Interviewer: The target is an ArsR-type helix-turn-helix protein from Methanomicrobiales: MGFSGCCPADSDLENAWRNDLEREVREINSSVFDDVAEMMKIIANPLRIKILFLLEKKDHSVYELMYVLKEPQNLLSYNLGVLKKAGLLESYYRSRHKTYRLTAEQSAPLIRCLKQVLFP

The starting design is a 93-residue minibinder: GIEDASPETLAKNRAAAKEFRALLRKLKRKDPKAYRFAMRQLERIYGEPIGEEELEEALVELMNSTPEKRAALAELLTIVFALIRHADKLANQ

Structure prediction before any mutation:
């Protein structure tokens, strides 16, 4: 794979060489690398994984998460924001309390499966 | 593995394997090329080729395997999910 020497001198070989390089440029610049890397980075965080696992069981407010996780409100709110921006959870009001839940068709199946794979 | 798996654990593994298979089938519909990549990685973790009819059982077997194989499976699951979301993004452009 890749170029094995100097640039080709022939016009037909030069066109094939250029087309191959242009394909590599398009492939490496595909947004798929960014999307995959971003998701892995979001998931590979101990506090965020714990939040996701708790929400897989039951919807929770920030105050309930503080009680269970023993973490300060500002740290939890920040991480809930990261997860919400990533589309993994959403919020709503229940009895005047901001409550969080997993997005049903998008993240809940992922989190259920991930939990069972990692902690059978 | 050597660990005794309770009937409850085995049932949960089967349910999770069905969900993982459903995600893989969703990826196949949305992006067949990404699906083939994901299956190649799964077969590398498993150690041999996996037919579509054998996929659920292979996943159950991996969930009962070594911590290293389970970690690789979790990474692949995350990648599959990200690939599905990427495919959805492109379809909405």
């Amino acid at each position: 794979m890749g170029f094995s020497g100097c640039c080709p001198a022939d016009s037909d070989l030069e066109n094939a060489w250029r087309n191959d390089l242009e394909r590599e440029v398009r492939e490496i610049n595909s947004s798929v690398f960014d999307d995959v890397a971003e998701m892995m980075k979001i998931i590979a965080n101990p506090l965020r994984i714990k939040i996701l696992f708790l929400l897989e069981k039951k919807d929770h407010s920030v105050y309930e998460l503080m009680y269970v996780l023993k973490e300060p409100q500002n740290l939890l709110s920040y991480n809930l924001g990261v997860l919400k921006k990533a589309g993994l959870l959403e919020s709503y009001y229940r009895s005047r309390h901001k409550t969080y839940r997993l997005t049903a068709e998008q993240s809940a199946p992922l989190i259920r499966c991930l939990k069972q794979v990692l902690f059978p | 593995g050597i660990e005794d798996a309770s009937p409850e654990t085995l049932a949960k593994n089967r349910a999770a394997a069905k969900e993982f298979r459903a995600l893989l089938r969703k990826l196949k519909r949305k992006d067949p090329k990404a699906y083939r990549f994901a299956m190649r990685q799964l077969e590398r973790i498993y150690g041999e080729p996996i037919g579509e009819e054998e996929l659920e059982e292979a996943l159950v077997e991996l969930m009962n395997s070594t911590p290293e194989k389970r970690a690789a499976l979790a990474e692949l699951l995350t990648i599959v999910f990200a690939l599905i979301r990427h495919a959805d993004k492109l379809a909405n452009q």

Where do they meet?

Designer: On a mostly helical, hydrophobic surface. The binder's fourth helix covers target Val36, Met39, Met40, Leu110 and Leu114, while its first helix lies against target Arg112, Cys113 and Gln116. Every structure and outcome here comes from computation, not measurement.

Interviewer: Would the binder be expected to bind better or worse after H86T?

Designer: Worse, by prediction. His86, late in helix 4, rests against target Ser31, Val32 and Asp35. Threonine keeps the hydrogen bond to Asp35 but packs only against Val32, suggesting the ring's breadth matters.

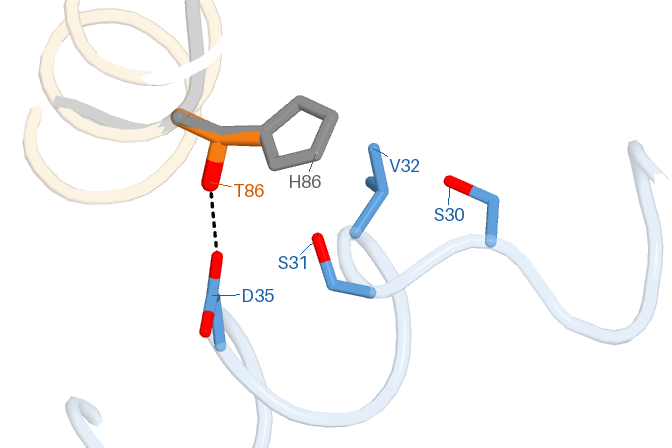
H86T near target Ser31, Val32 and Asp35, with the old side chain gray, the new one orange and target residues blue. The close-ups each come from a single predicted structure, whose polar contacts are dashed; a bond that most other predictions lack is treated as absent in the text.

Interviewer: How's predicted binding affected by L73D?

Designer: Very negatively. Leu73 in helix 4 covers target Val117, and with aspartate the binder cannot be placed reliably. Burying a charge against valine is probably costly.

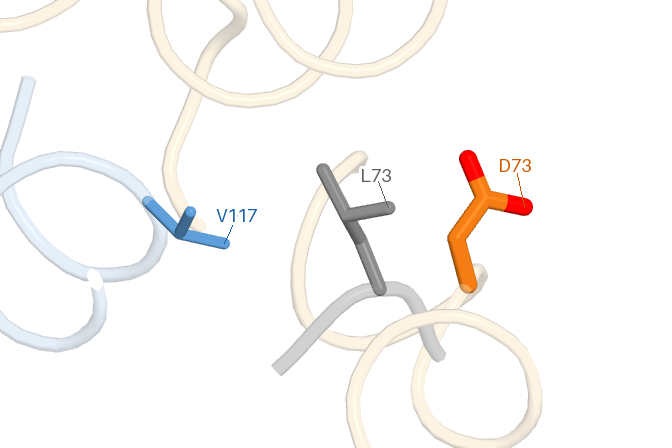
L73D beside target Val117, with the variant overlaid on the earlier design's pose.

Interviewer: Is it a worse binder after K12L and E19D?

Designer: No, it should bind about the same, so neither stays. In helix 1, leucine takes over lysine's contact with target Gln116, and the shorter aspartate preserves the salt bridge to target Arg112. Binder Arg85 loses target Met39, with no evident net cost.

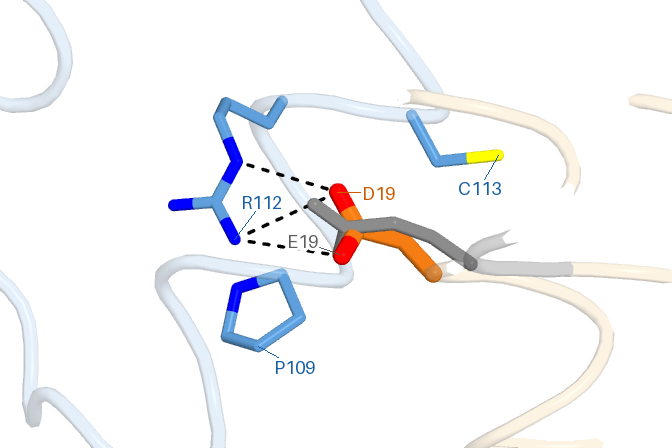
E19D beside target Pro109, Arg112 and Cys113.

Interviewer: Is the N13Q, T78I variant worth synthesizing for tighter binding?

Designer: Yes, likely: it is predicted to bind better and becomes the incumbent. In helix 4, Ile78 keeps threonine's contacts with target Met39, Met40 and Ile43 and adds Leu114. Binder position 13 loses its hydrogen bond to target Gln116. Replacing a hydroxyl with hydrocarbon plausibly suits the greasy patch, though neither mutation is tested alone.

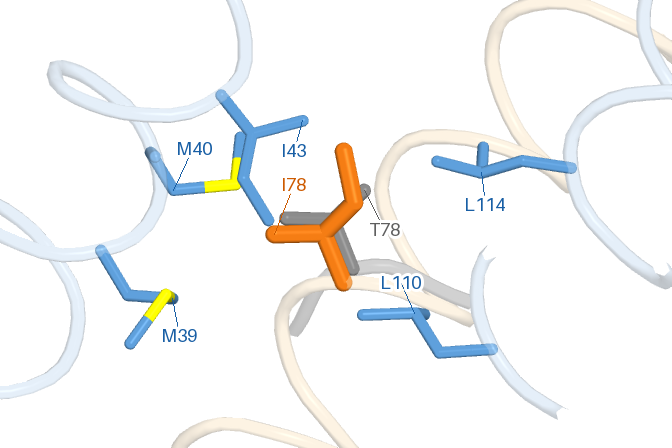
T78I among target Met39, Met40, Ile43 and Leu114.

Interviewer: Better or worse after F81I?

Designer: Far worse, according to the prediction. Phe81 in helix 4 spans target Met39, Leu88, Gln106, Ser107 and Leu110. Isoleucine retains only Leu110, and binder Ile78 also loses target Leu114. A shorter, branched side chain apparently cannot fill the ring's space.

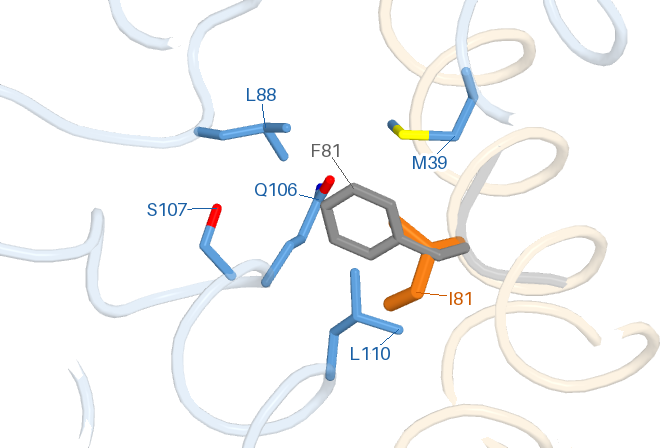
F81I among target Met39, Leu88, Gln106, Ser107 and Leu110.

Interviewer: How's binding affected by L83I with R85Q?

Designer: Positively, as modelled, and both helix 4 mutations join the incumbent. Leu83 rests on target Val36, whereas isoleucine only grazes it and Val32. Binder Gln85 keeps arginine's hydrogen bond to the backbone of target Ala86. These contacts don't explain the gain.

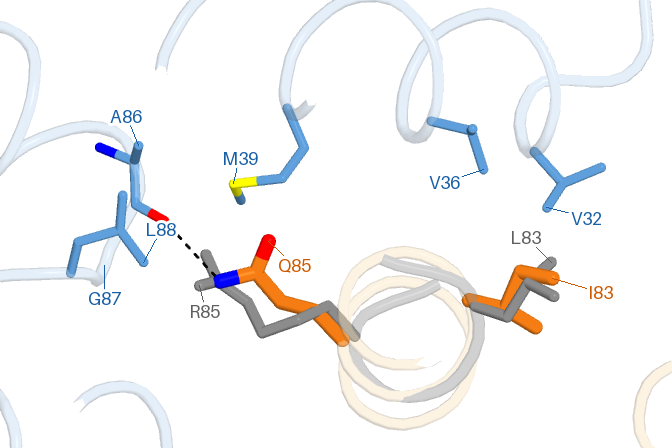
R85Q and L83I near target Val32, Val36, Met39 and Ala86.

Interviewer: Is it a worse binder than the incumbent after A74H?

Designer: Yes, it is predicted to bind far worse. Ala74 in helix 4 sits against target Leu118. Histidine also reaches Leu114, but binder Ile78 loses that residue, and binder Met63 loses target Val117. The ring may wedge a close fit apart.

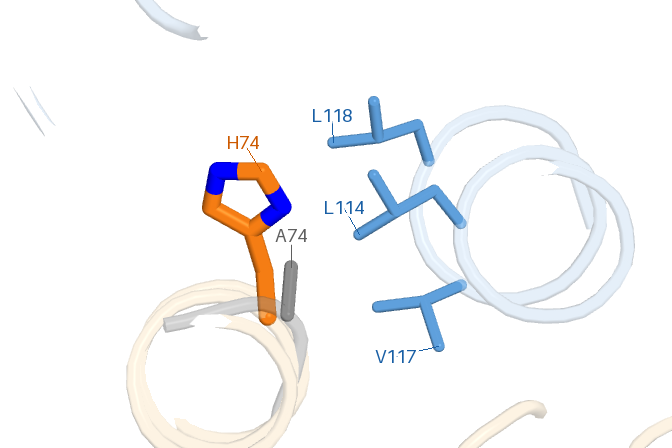
A74H beside target Leu114, Val117 and Leu118.

Interviewer: Is K12H with H86P worth making?

Designer: No, expect far weaker binding. Position 12 only brushes target Gln116 either way. Pro86 gives up histidine's hold on target Ser31, Val32 and Asp35, and binder Gln85 loses its hydrogen bond. Proline may distort the helix, although its effect isn't isolated.

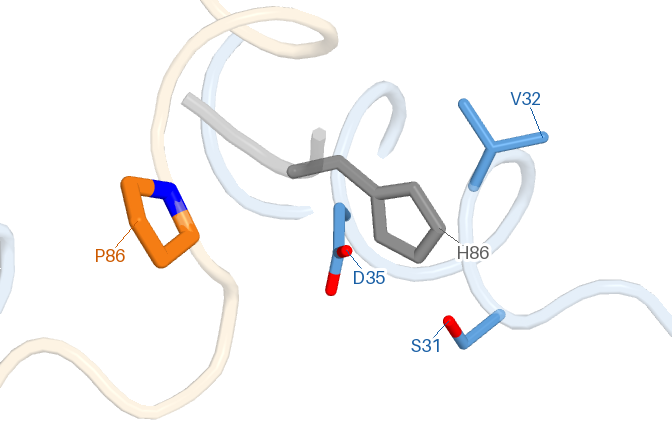
H86P near target Ser31, Val32 and Asp35.

Interviewer: Would it bind better or worse after K26Y and L77M?

Designer: Worse, in the model. Lys26 in helix 1 skims target Gln106, while tyrosine finds no lasting partner. In helix 4, Met77 keeps target Cys113 and Leu114 but trades Leu110 for Val117. Leucine's branched shape may fit better, but either mutation could be responsible.

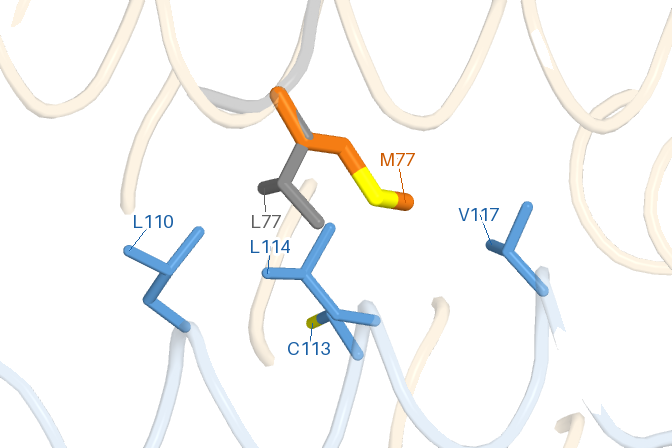
L77M among target Leu110, Cys113, Leu114 and Val117.

Interviewer: How's predicted binding affected by E8A and P49E?

Designer: It isn't, really, so the incumbent stands. Position 8 in helix 1 and position 49 in a loop make no persistent target contact before or after.

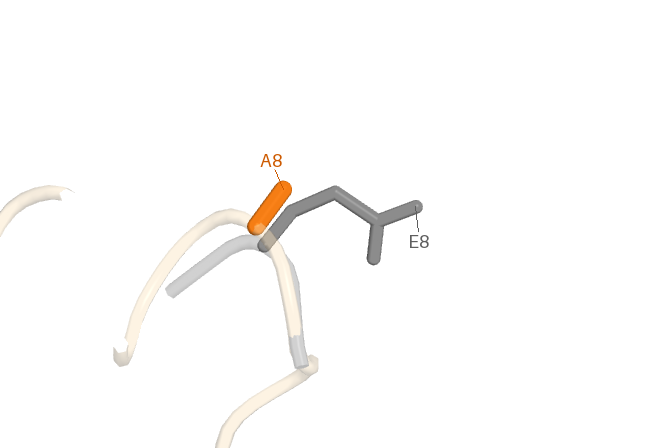
E8A, with no target residue near enough to show.

Interviewer: Does L73F make it a worse binder than the incumbent?

Designer: Yes, computed binding is worse. Phenylalanine still meets target Val117, but binder Met63 loses that residue, and binder Leu77 shifts from target Leu110 to Val117. The extra bulk seems to disturb its neighbours.

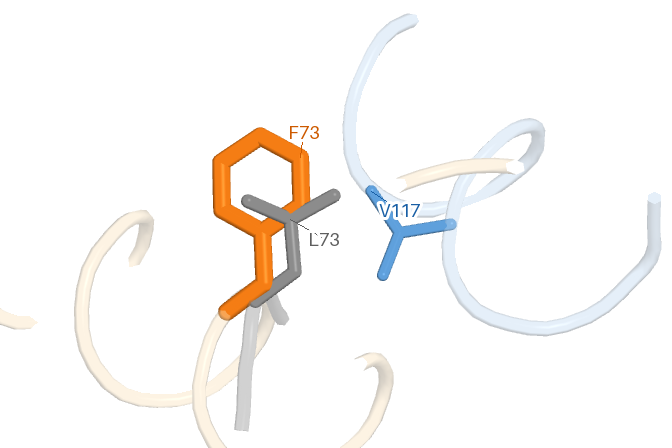
L73F beside target Val117.

Interviewer: Is the L23F variant worth synthesizing?

Designer: Yes, likely worth it. Predicted binding improves, making this the incumbent. Leu23 in helix 1 has no stable target contact, whereas phenylalanine reaches target Pro109 and Leu110, presumably extending the hydrophobic interface.

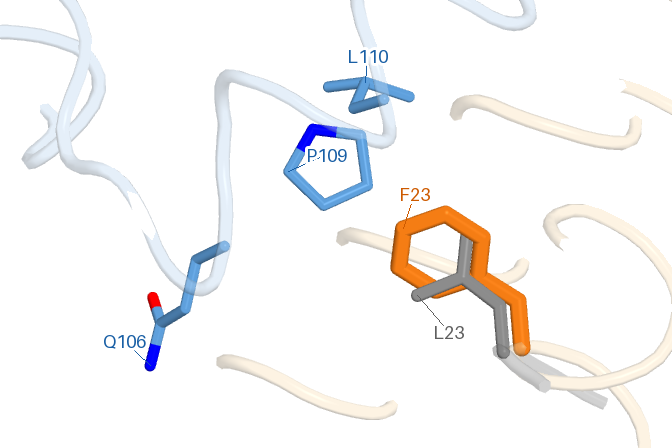
L23F near target Gln106, Pro109 and Leu110.

Interviewer: Better or worse after M63Y?

Designer: Worse, the prediction says. Met63 in helix 3 touches target Val117. Tyrosine keeps that and adds Gln116, but binder Ile83 loses target Val32. Perhaps the rigid ring shifts the binder where flexible methionine adapts.

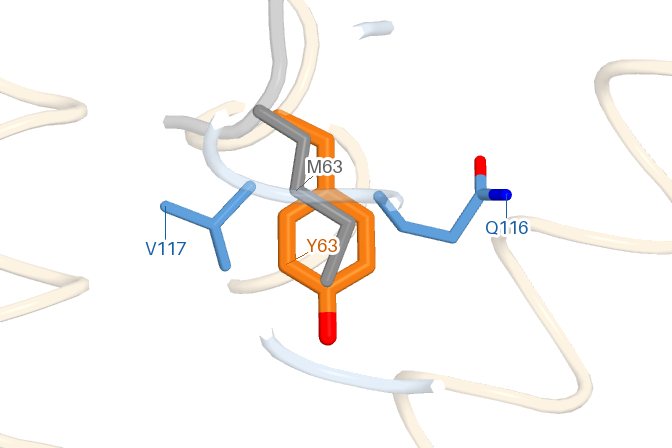
M63Y beside target Gln116 and Val117.

Interviewer: How do A16F and L77K affect predicted binding?

Designer: Very negatively. In the incumbent, Ala16 of helix 1 sits against target Cys113 and Gln116, and binder Leu77 against target Leu110, Cys113 and Leu114. The variant has no trustworthy bound arrangement. Crowding at 16, a buried charge at 77, or both could explain that.

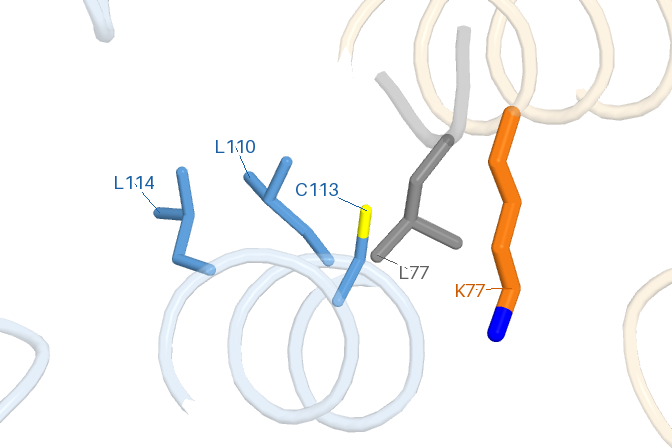
L77K with target Leu110, Cys113 and Leu114.

Interviewer: Is it a worse binder after L77Q and F81L?

Designer: Yes, it is expected to bind far worse. The original residues both meet target Leu110 within the hydrophobic patch, and the variant's placement is too uncertain to read contacts from. Making one polar while shrinking the other probably undermines that core.

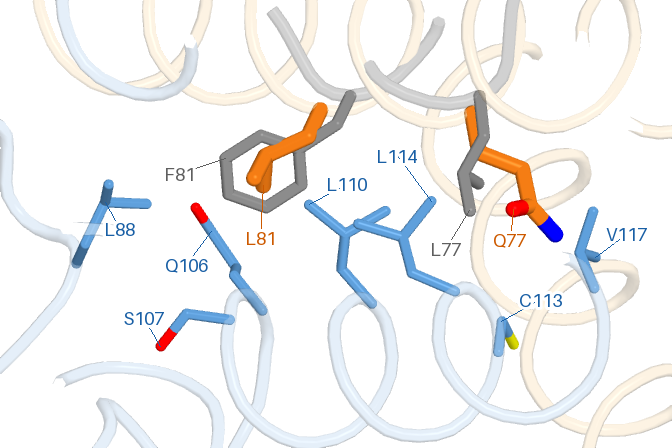
F81L and L77Q with target Leu88, Gln106, Leu110, Cys113 and Leu114.

Interviewer: Is Q13L worth making for tighter binding?

Designer: Probably not; predicted binding looks unchanged, and Gln13 stays. Glutamine grazes target Gln116 and Pro120, while leucine settles against Gln116. That contact seems too peripheral to matter.

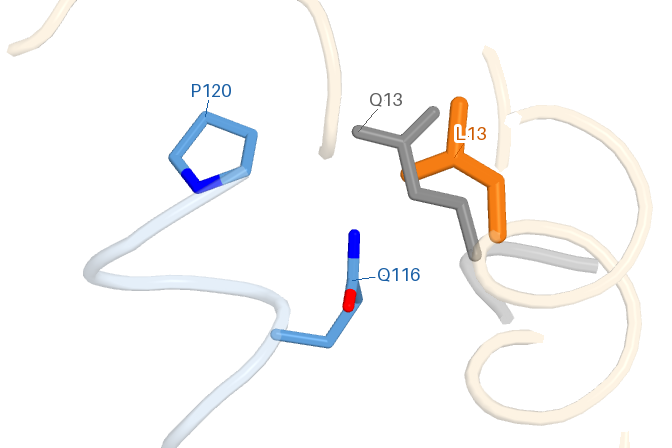
Q13L near target Gln116 and Pro120.

Interviewer: Would it bind better or worse after F81Y and H86D?

Designer: Far worse, as computed. Tyr81 keeps phenylalanine's contacts but brings a hydroxyl into largely nonpolar surroundings. Asp86 hydrogen-bonds to target Ser31 instead of Asp35, and sits near Asp35's negative charge. Repulsion and hydroxyl burial are both plausible costs.

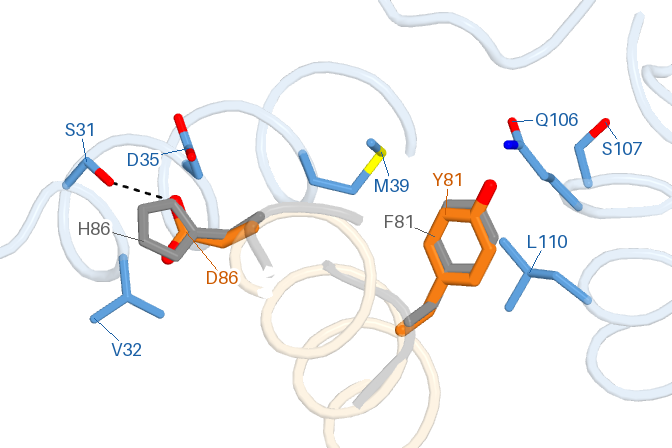
F81Y and H86D near target Ser31, Asp35, Met39 and Leu110.

Interviewer: How's binding affected by A16L with F23V?

Designer: Negatively, with a large predicted drop. Leu16 adds target Arg112 to alanine's contacts, but Val23 loses the ring's reach to target Pro109 and Leu110. Binder Glu19, Met63 and Glu75 also lose packing. Crowding at 16 may compound the gap at 23.

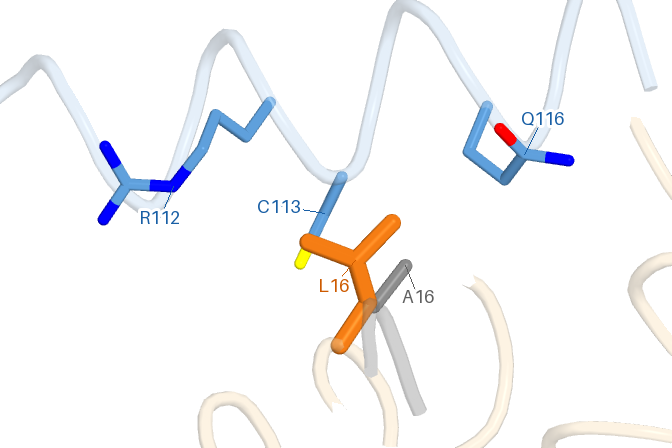
A16L beside target Arg112, Cys113 and Gln116.

Interviewer: Is it worse than the incumbent after P49E alone?

Designer: No, modelled binding is about the same, and the mutation isn't kept. Neither proline nor glutamate engages the target from this loop.

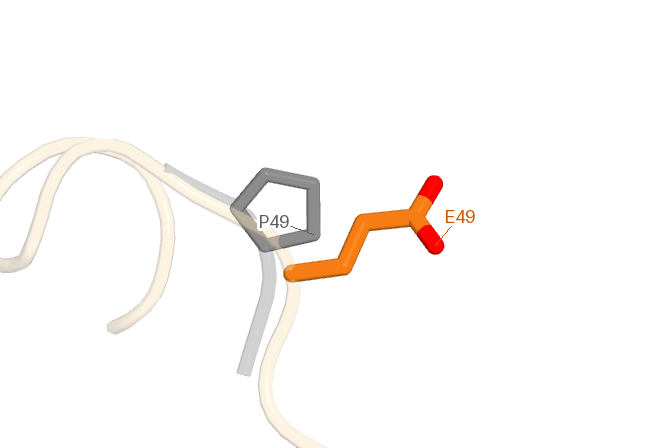
P49E, with no target residue close enough to appear.

Interviewer: Which design comes out best?

Designer: The one carrying N13Q, L23F, T78I, L83I and R85Q. It has a confidently modelled interface and is predicted to bind far better than the start: GIEDASPETLAKQRAAAKEFRAFLRKLKRKDPKAYRFAMRQLERIYGEPIGEEELEEALVELMNSTPEKRAALAELLIIVFAIIQHADKLANQ

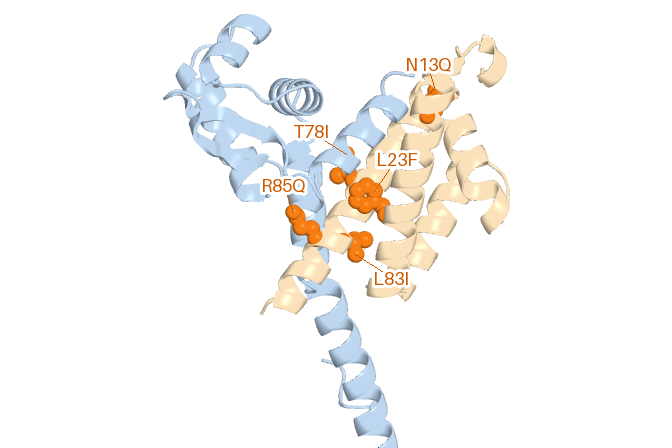
The final complex, with the target pale blue, the binder pale orange and side chains that differ from the start as orange spheres.

Interviewer: What does this target want from a binder?

Designer: The predictions favor a closely fitted hydrophobic face on binder helix 4: leucine at 73 and 77, a small alanine at 74 and phenylalanine at 81. Isoleucine at 78 appears to suit the patch around target Met39 and Met40, though it arrives paired with another mutation, as do Ile83 and Gln85. Beside that helix, they favor binder Phe23 reaching target Pro109 and Leu110, and binder Met63 against target Val117.

At the polar rim, they favor binder His86 beside target Asp35. The best design also retains salt bridges from its Lys89 to target Asp35 and its Glu19 to target Arg112.

They disfavor aspartate at binder position 73, extra ring bulk at 63, 73 or 74, and losing the ring at 81. Paired mutations also caution against polar or charged residues at 77, larger ones at 16, and proline or aspartate at 86.